Mutational analysis of a nanobody designed against 1,2-phenylacetyl-CoA epoxidase subunit B

The starting design is a 117-residue nanobody (VHH) modelled against a helix, a strand and nearby loops of subunit B of 1,2-phenylacetyl-CoA epoxidase from Chloroflexota. All structures and binding effects are computational predictions, not experimental measurements.

Target sequence: MGDTQWPVYEVFLQEKRGDPHVHVGAVHAPDPEMALLLAKEQFARRGRCISLWVVPAEAIYASRAEEAEELFASALEKEYREPRGFRVTERVRRWMERHGQSLPEAE

Starting design: EVQLVESGGGLVQPGGSLTLSCAASGFTISNYYLAWYRQAPGKKRELVAYISPDGNTFYMKSVKGRFTISRDNAKNSVYLQMNSLRAEDTAVYYCAAVSSDRYKYYWGQGTLVTVSS

Structure prediction before any mutation:
Amino acid sequence: MGDTQWPVYEVFLQEKRGDPHVHVGAVHAPDPEMALLLAKEQFARRGRCISLWVVPAEAIYASRAEEAEELFASALEKEYREPRGFRVTERVRRWMERHGQSLPEAE
Amino acid sequence: EVQLVESGGGLVQPGGSLTLSCAASGFTISNYYLAWYRQAPGKKRELVAYISPDGNTFYMKSVKGRFTISRDNAKNSVYLQMNSLRAEDTAVYYCAAVSSDRYKYYWGQGTLVTVSS
Repeated sequence: MGDTQWPVYEVFLQEKRGDPHVHVGAVHAPDPEMALLLAKEQFARRGRCISLWVVPAEAIYASRAEEAEELFASALEKEYREPRGFRVTERVRRWMERHGQSLPEAE
Repeated sequence: EVQLVESGGGLVQPGGSLTLSCAASGFTISNYYLAWYRQAPGKKRELVAYISPDGNTFYMKSVKGRFTISRDNAKNSVYLQMNSLRAEDTAVYYCAAVSSDRYKYYWGQGTLVTVSS
């Protein structure tokens, strides 16, 4: 892995009208104008393309894999199915406490 | 040590010409995308011209027809021929390179071009 001075732009491509933009890869560029040129060169050479998006990777806010069980768990269903355990419920409770909320919250 | 070193800047009258050179060391430019940027005082750095490994070029609108980017892989260098210079072309000009595998990126130190009568 060499040095990189340029931010990452994630690249999304639309093949035809009515289709979603689909992630096809990323480029490193110092600005969005260069990012678009590089994206065209790398991803739009062979197939149909009517639109490209380039999005700074730093602008993407994403859930983390290690938080997925807390963030996406069904606390009530798992508590009912695990007679000994309150781990799923405790996880949700602690997650909500870290985010300033308590169960059950109307807000 | 990897470097891009620009040269050829200076003072020139409106309507004049200059050739900027950028010599690469520590890597070979053959599979690199090469570009010239410029930055005038108090302004954002802007893309001026670009050349792909395959020779495809791009020019910003204000310089198209007046500037020509070229590469000489044997001399490991990229050039910007600037003709019909105008006062608004005054800026520090930077050479940039990005590898085809997209993991290596380099900037030069810049060379000053002043267009003034």

Numbering is sequential along each chain and follows no antibody scheme. Along the target helix, binder Tyr33 (CDR1) lies against Leu38 and Glu41, while binder Tyr50 and Phe58 (CDR2) cover Met34 and Leu37, respectively. Asp54 (CDR2) forms a salt bridge with target Arg45. Ala96, Val98 and Tyr105 (CDR3) gather with framework Trp107 around target Trp6. Framework Tyr37 meets target Pro30, Asp31 and Met34, hydrogen bonding to Asp31. Each trial modifies the template, the best design so far, and is compared with it.

Trial 1. Ser52Thr/Asn56Ser/Val98Phe underperforms the starting design in silico and is dropped. In the template, CDR2 residues Ser52 and Asn56 graze target Glu41, and Val98 rests on target Trp6. The variant cannot be placed reliably, so its contacts are unknown. A phenyl ring may be too large at position 98, but the CDR2 mutations could also be responsible.

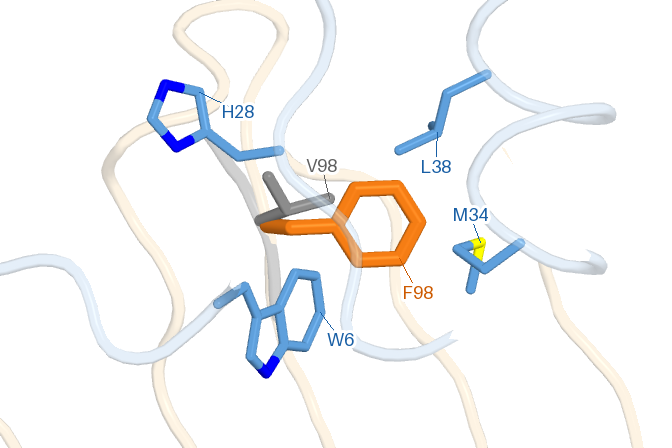
Val98Phe overlaid on the template pose, with the old side chain in gray, the new one in orange and target Trp6, His28, Met34 and Leu38 in blue. The close-ups each come from a single predicted structure, whose polar contacts are dashed; only those that persist from model to model count as bonds in the text.

Trial 2. Val98Ile/Tyr103Arg leaves predicted binding about the same, and the template stays. In CDR3, the larger Ile98 keeps target Trp6 and also reaches Met34, while Arg103 gives up the marginal contact of Tyr103 with target Thr4. These small changes may offset each other or may both matter little.

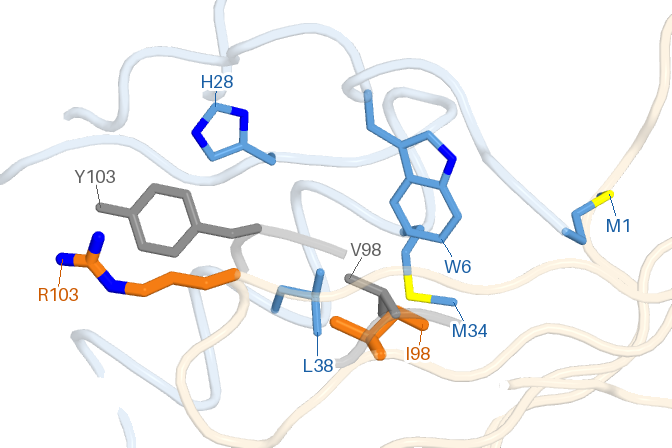
Val98Ile/Tyr103Arg with target Met1, Trp6, His28, Met34 and Leu38.

Trial 3. Asn56Ser/Ser100Gln/Arg102Leu performs much like the template in silico and is not retained. Two CDR3 positions that lacked steady partners now find them: Leu102 settles against target Val27, Leu38 and Gln42, and Gln100 brushes Gln42. Binder position 56 still only skims target Glu41. Framework Tyr37 loses target Met34, which may cancel the benefit of the new hydrophobic contacts.

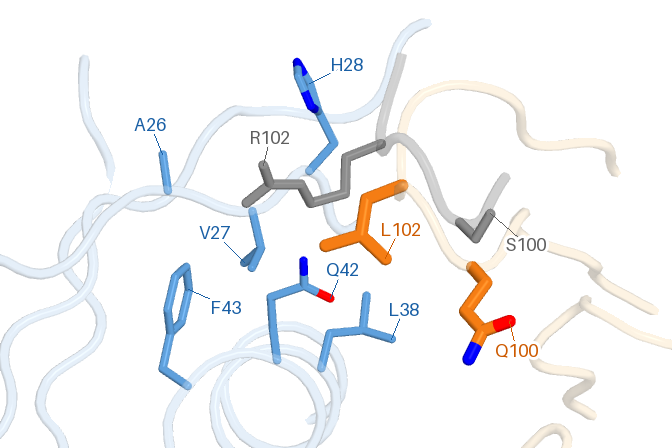
Ser100Gln/Arg102Leu with target residues including Val27, His28, Leu38 and Gln42.

Trial 4. With Ala35Tyr/Ala97Ser/Tyr105Gln, the modelled interaction gets weaker, so the template stands. Beforehand, Ala35 (CDR1) and Ala97 (CDR3) lightly touch target Met34 and Trp6, respectively, and binder Tyr105 lies across target Thr4, Trp6 and His28. No dependable arrangement emerges for the variant. Crowding at position 35 and loss of the ring at 105 are both plausible causes.

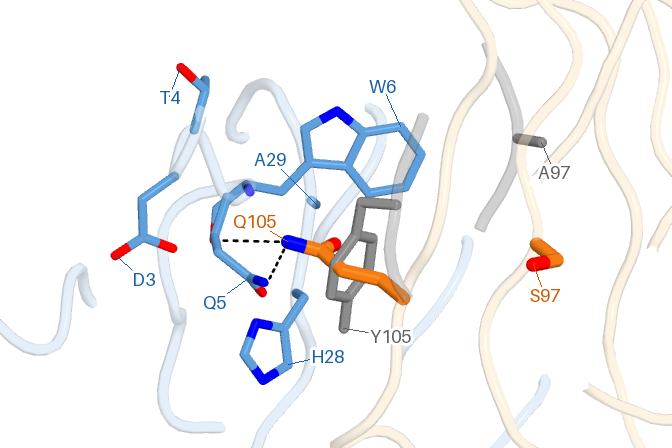
Ala97Ser/Tyr105Gln with target residues including Thr4, Trp6 and His28.

Trial 5. The Asn56Asp/Arg102Leu variant is expected to be a weaker binder and is set aside. Template Asn56 sits at the edge of target Glu41, and template Arg102 has no consistent partner. An aspartate could be repelled by the glutamate, but the variant's placement is too uncertain to show this or to blame either mutation.

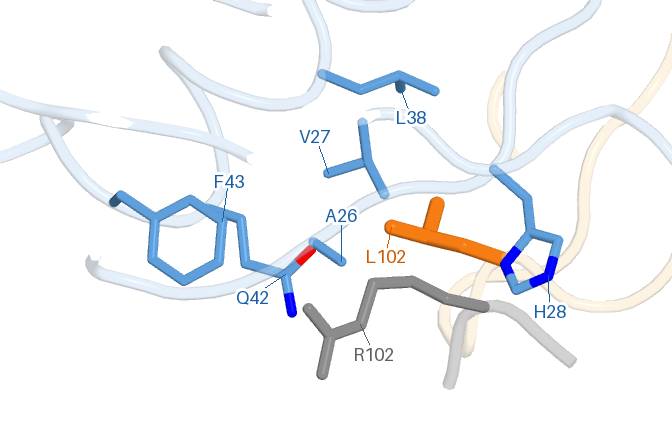
Arg102Leu with target residues including Val27, Leu38 and Gln42.

Trial 6. Ser99Asn/Arg102Leu makes no appreciable difference to predicted binding, and the template is kept. Neither CDR3 position engages the target steadily before or after mutation. The contacts that Leu102 makes in trial 3 do not recur, suggesting that they depend on the surrounding sequence.

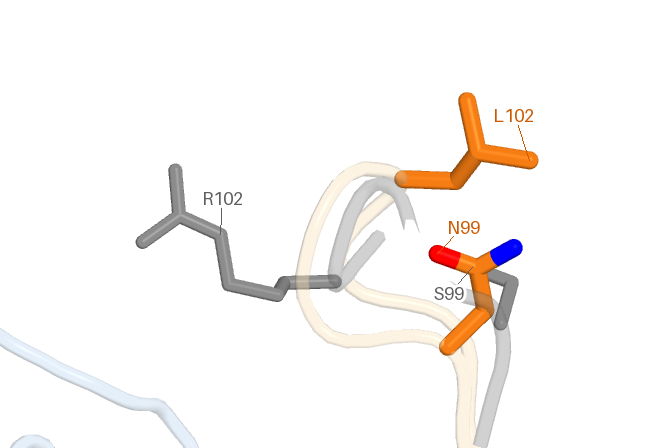
Ser99Asn/Arg102Leu, with the template overlaid on the new pose and no target residue close enough to draw.

Trial 7. Asn56Asp/Val98Thr/Tyr105His outperforms the template in silico and replaces it. Binder Thr98 keeps target Trp6 and adds Leu38. The smaller ring of binder His105 retains target Trp6 and His28 but no longer rests on Thr4. Elsewhere, binder Arg102 gains target Val27, and framework Tyr37 loses target Met34. Binder Asp56 brings a like charge near target Glu41, so the CDR3 mutations seem the likelier source of the gain, although this trial cannot separate the three.

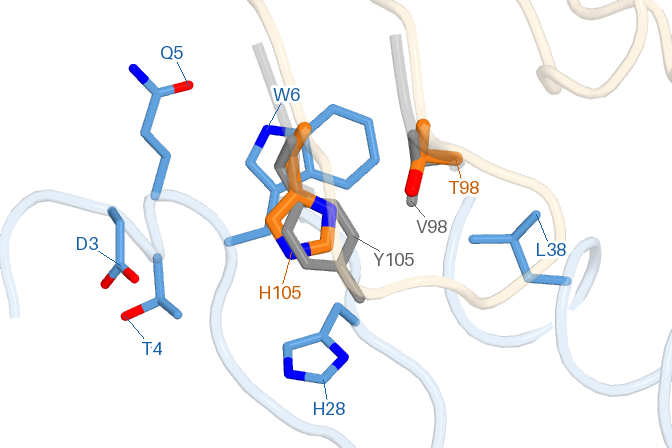
Val98Thr/Tyr105His with target residues including Thr4, Trp6, His28 and Leu38.

Trial 8. Predicted binding is weaker after the single reversion Thr98Val, so threonine stays. Valine still meets target Trp6 but loses Leu38, and a new hydrogen bond from binder His105 to the Trp6 backbone does not compensate. This isolates a benefit of Thr98. Since the two side chains have similar shapes, a hydroxyl in place of a methyl may let CDR3 sit better against the helix.

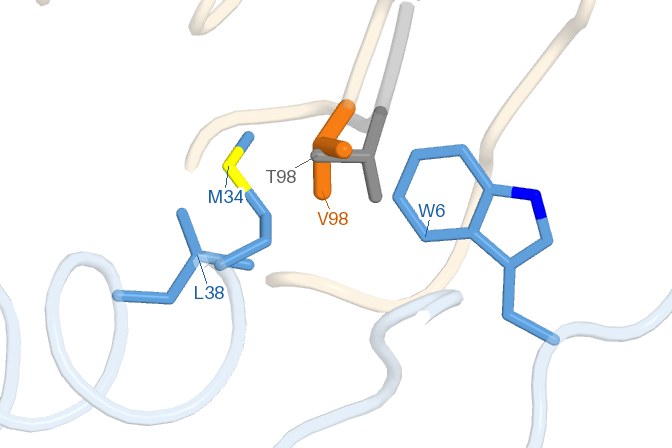
Thr98Val with target Trp6, Met34 and Leu38.

Trial 9. Tyr33Arg/Ala97Val weakens the modelled interaction and is discarded. Template Tyr33 spans target Leu38 and Glu41, while template Ala97 just reaches target Trp6. The variant has no well-defined position on the target. Arginine could in principle pair with Glu41, but it may be a poor substitute for a flat ring against Leu38, and the bulkier Val97 may disturb CDR3.

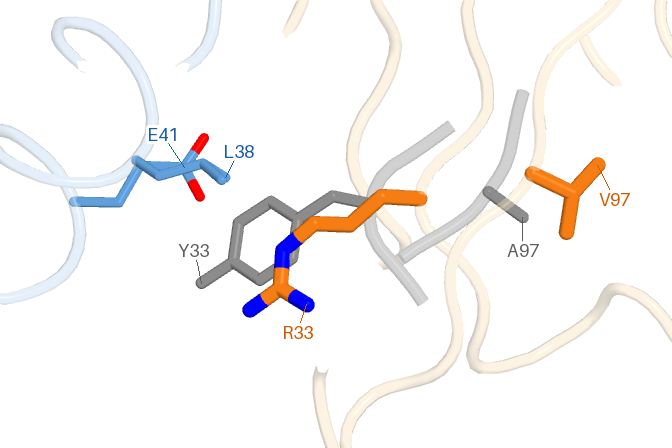
Tyr33Arg/Ala97Val with target Leu38 and Glu41.

Trial 10. Tyr33Lys/Tyr50Asn/Asp54Trp underperforms by a wide margin in silico, leaving the template unchanged. The two binder tyrosines it removes together cover target Met34, Leu37, Leu38 and Glu41, and binder Asp54 pairs with target Arg45. No trustworthy complex is obtained. Removing both aromatic rings and the salt bridge probably undermines this whole side of the interface, though each mutation's share is unknown.

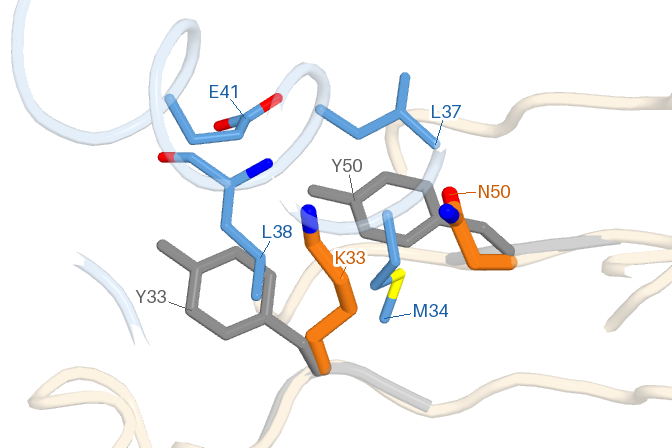
Tyr33Lys/Tyr50Asn overlaid on the template pose, with target Met34, Leu37, Leu38 and Glu41.

Trial 11. Phe58Leu/Tyr106Asn is expected to give a much weaker binder and is rejected. In the template, Phe58 leans on target Leu37, and Tyr106 (CDR3) makes only glancing contact with target Trp6. The variant's binding mode is unresolved, and these modest contacts do not readily explain so large a loss. Either ring may also help shape the binder's own surface.

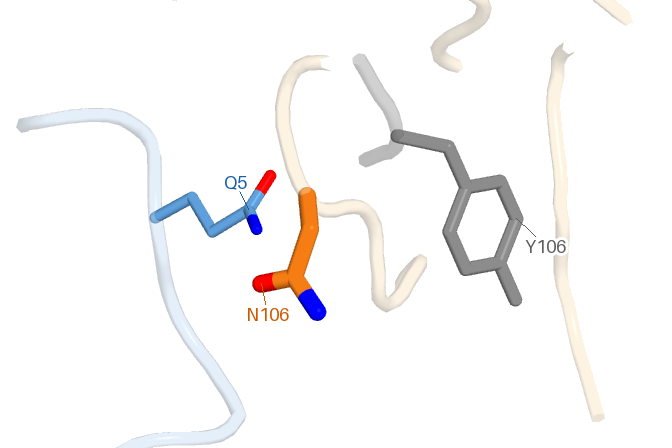
Tyr106Asn overlaid on the template pose, with target Gln5.

Trial 12. With Phe58Tyr alone, the modelled interaction is essentially unchanged, and the template keeps phenylalanine. Either ring at this CDR2 position lies against target Leu37. The added hydroxyl finds no hydrogen-bonding partner on the target, which is consistent with the neutral result.

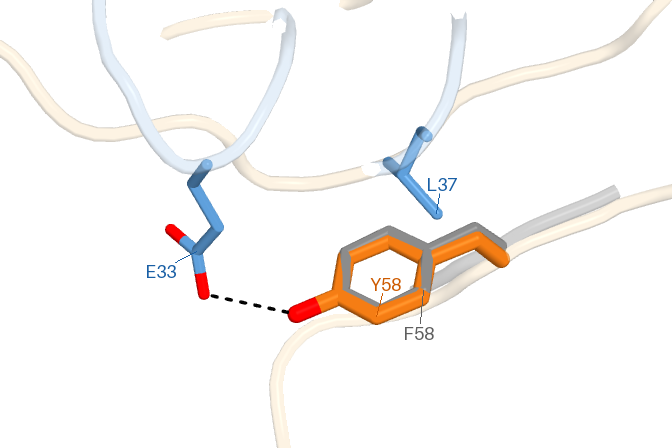
Phe58Tyr with target Glu33 and Leu37.

Trial 13. Asp56Arg roughly matches the template in silico and is not carried forward. The charge reversal replaces an unfavorable approach to target Glu41 with a salt bridge, and binder Tyr50 gains a hydrogen bond to the same glutamate. However, Arg56 also lies against the positive target Arg45. With opposite target charges so close, either charge at position 56 probably meets both attraction and repulsion.

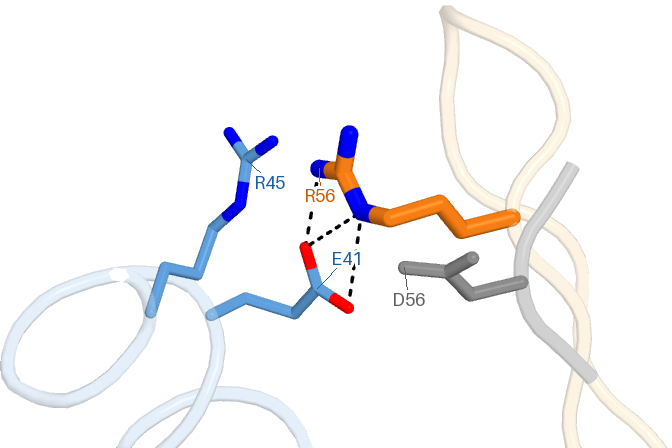
Asp56Arg with target Glu41 and Arg45.

Trial 14. Tyr50Leu/Phe58Tyr strengthens predicted binding and becomes the template. Binder Leu50 preserves the hydrophobic contacts with target Met34 and Leu37. Binder Tyr58 stays on Leu37, now also lies against target Glu41, and hydrogen bonds to both Lys40 and Glu41. Because Phe58Tyr alone is neutral, the smaller Leu50 may give the tyrosine room to reach these partners. Leu50 is not tested alone and could also contribute directly.

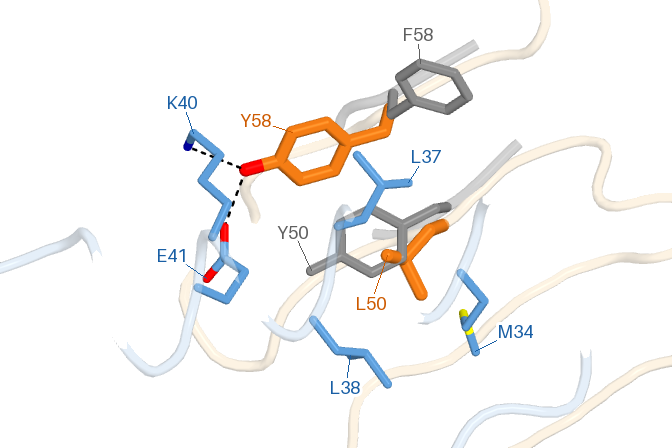
Tyr50Leu/Phe58Tyr with target Met34, Leu37, Leu38, Lys40 and Glu41.

Trial 15. The modelled interaction gets much weaker with Tyr33Ser/Ser100His/His105Ile, and the template is retained. The mutations remove the ring of binder Tyr33 from target Leu38 and Glu41, and that of binder His105 from target Trp6 and His28. Template Ser100 only grazes target Gln42. The variant cannot be positioned with any certainty. Loss of the rings is a likely cause, but an effect of His100 cannot be excluded.

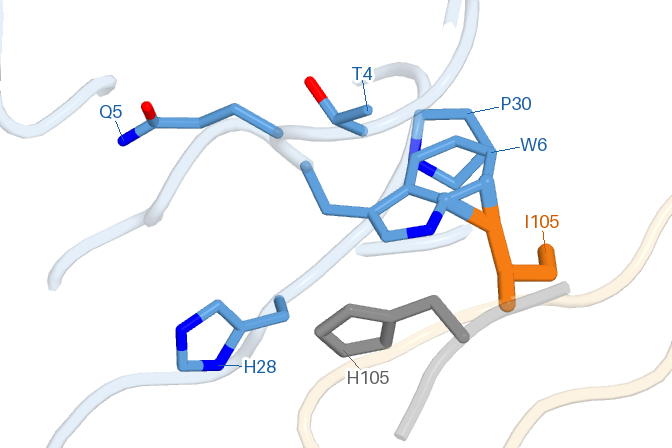
His105Ile with target Thr4, Gln5, Trp6, His28 and Pro30.

Trial 16. Ser100Gln is expected to yield a stronger binder and is adopted into the template. Where serine scarcely reaches target Gln42, the longer glutamine lies against target Val27, His28 and Gln42 and hydrogen bonds to the His28 backbone. Its length and amide appear to suit this strand. The same mutation only brushes Gln42 in trial 3, so the benefit seems to depend on context, perhaps because binder Leu102 occupies much of this site in that variant.

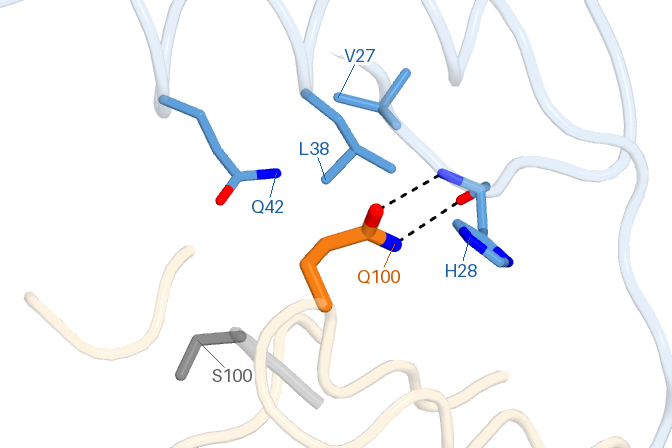
Ser100Gln with target Val27, His28, Leu38 and Gln42, the template overlaid on the new pose.

Trial 17. Predicted binding is far weaker for Tyr58Asn/Gln100Leu, which is not kept. Binder Asn58 still touches target Leu37 and hydrogen bonds to Lys40, but it loses the broader contact with Lys40 and all contact with Glu41. Binder Leu100 trades target Val27, His28 and Gln42 for Leu38, and its side chain cannot hydrogen bond to the strand. Both losses probably contribute.

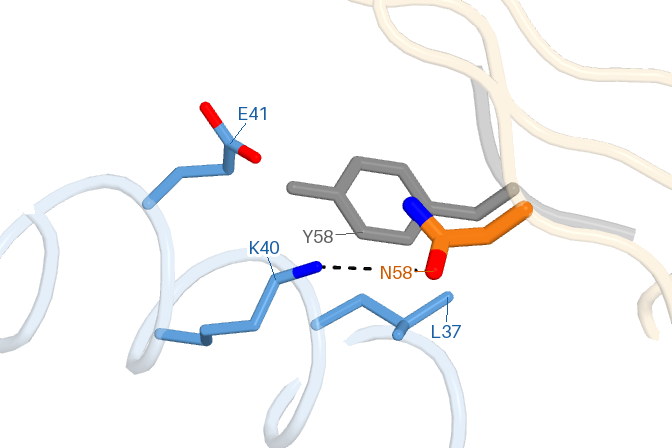
Tyr58Asn with target Leu37, Lys40 and Glu41.

The best design overall comes from trial 16 and carries Tyr50Leu/Asn56Asp/Phe58Tyr/Val98Thr/Ser100Gln/Tyr105His. It far outperforms the starting design in silico, and its interface is predicted with confidence.

Final design: EVQLVESGGGLVQPGGSLTLSCAASGFTISNYYLAWYRQAPGKKRELVALISPDGDTYYMKSVKGRFTISRDNAKNSVYLQMNSLRAEDTAVYYCAATSQDRYKHYWGQGTLVTVSS

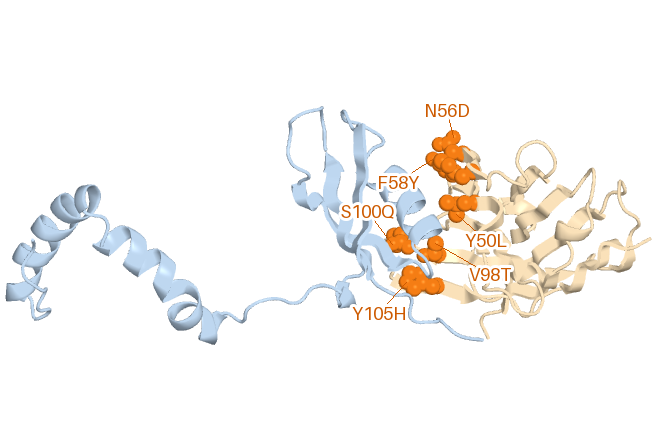
The final complex, with the target in pale blue, the binder in pale orange and side chains that differ from the start as orange spheres.

The predictions favor a binder that covers both the target helix and the patch around target Trp6. On the helix, they favor a ring at binder position 33 over Leu38 and Glu41, and a compact hydrophobic Leu50 over Met34 and Leu37, paired with Tyr58 to hydrogen bond with Lys40 and Glu41. Acidic binder residues 54 and 56 pair with target Arg45, although 56 also tolerates arginine. Around target Trp6, the preferred binder residues are the small Ala96 and Thr98 and the rings of His105 and Trp107, with framework Tyr37 hydrogen bonding to target Asp31. Binder position 100 benefits from a long polar side chain that reaches the backbone of target His28. The predictions disfavor returning Thr98 to valine, as well as combinations that remove the rings at binder positions 33, 58 or 105, though those removals are never tested singly. Variants with extra hydrophobic bulk at 98 or leucine at 102 bring no predicted gain.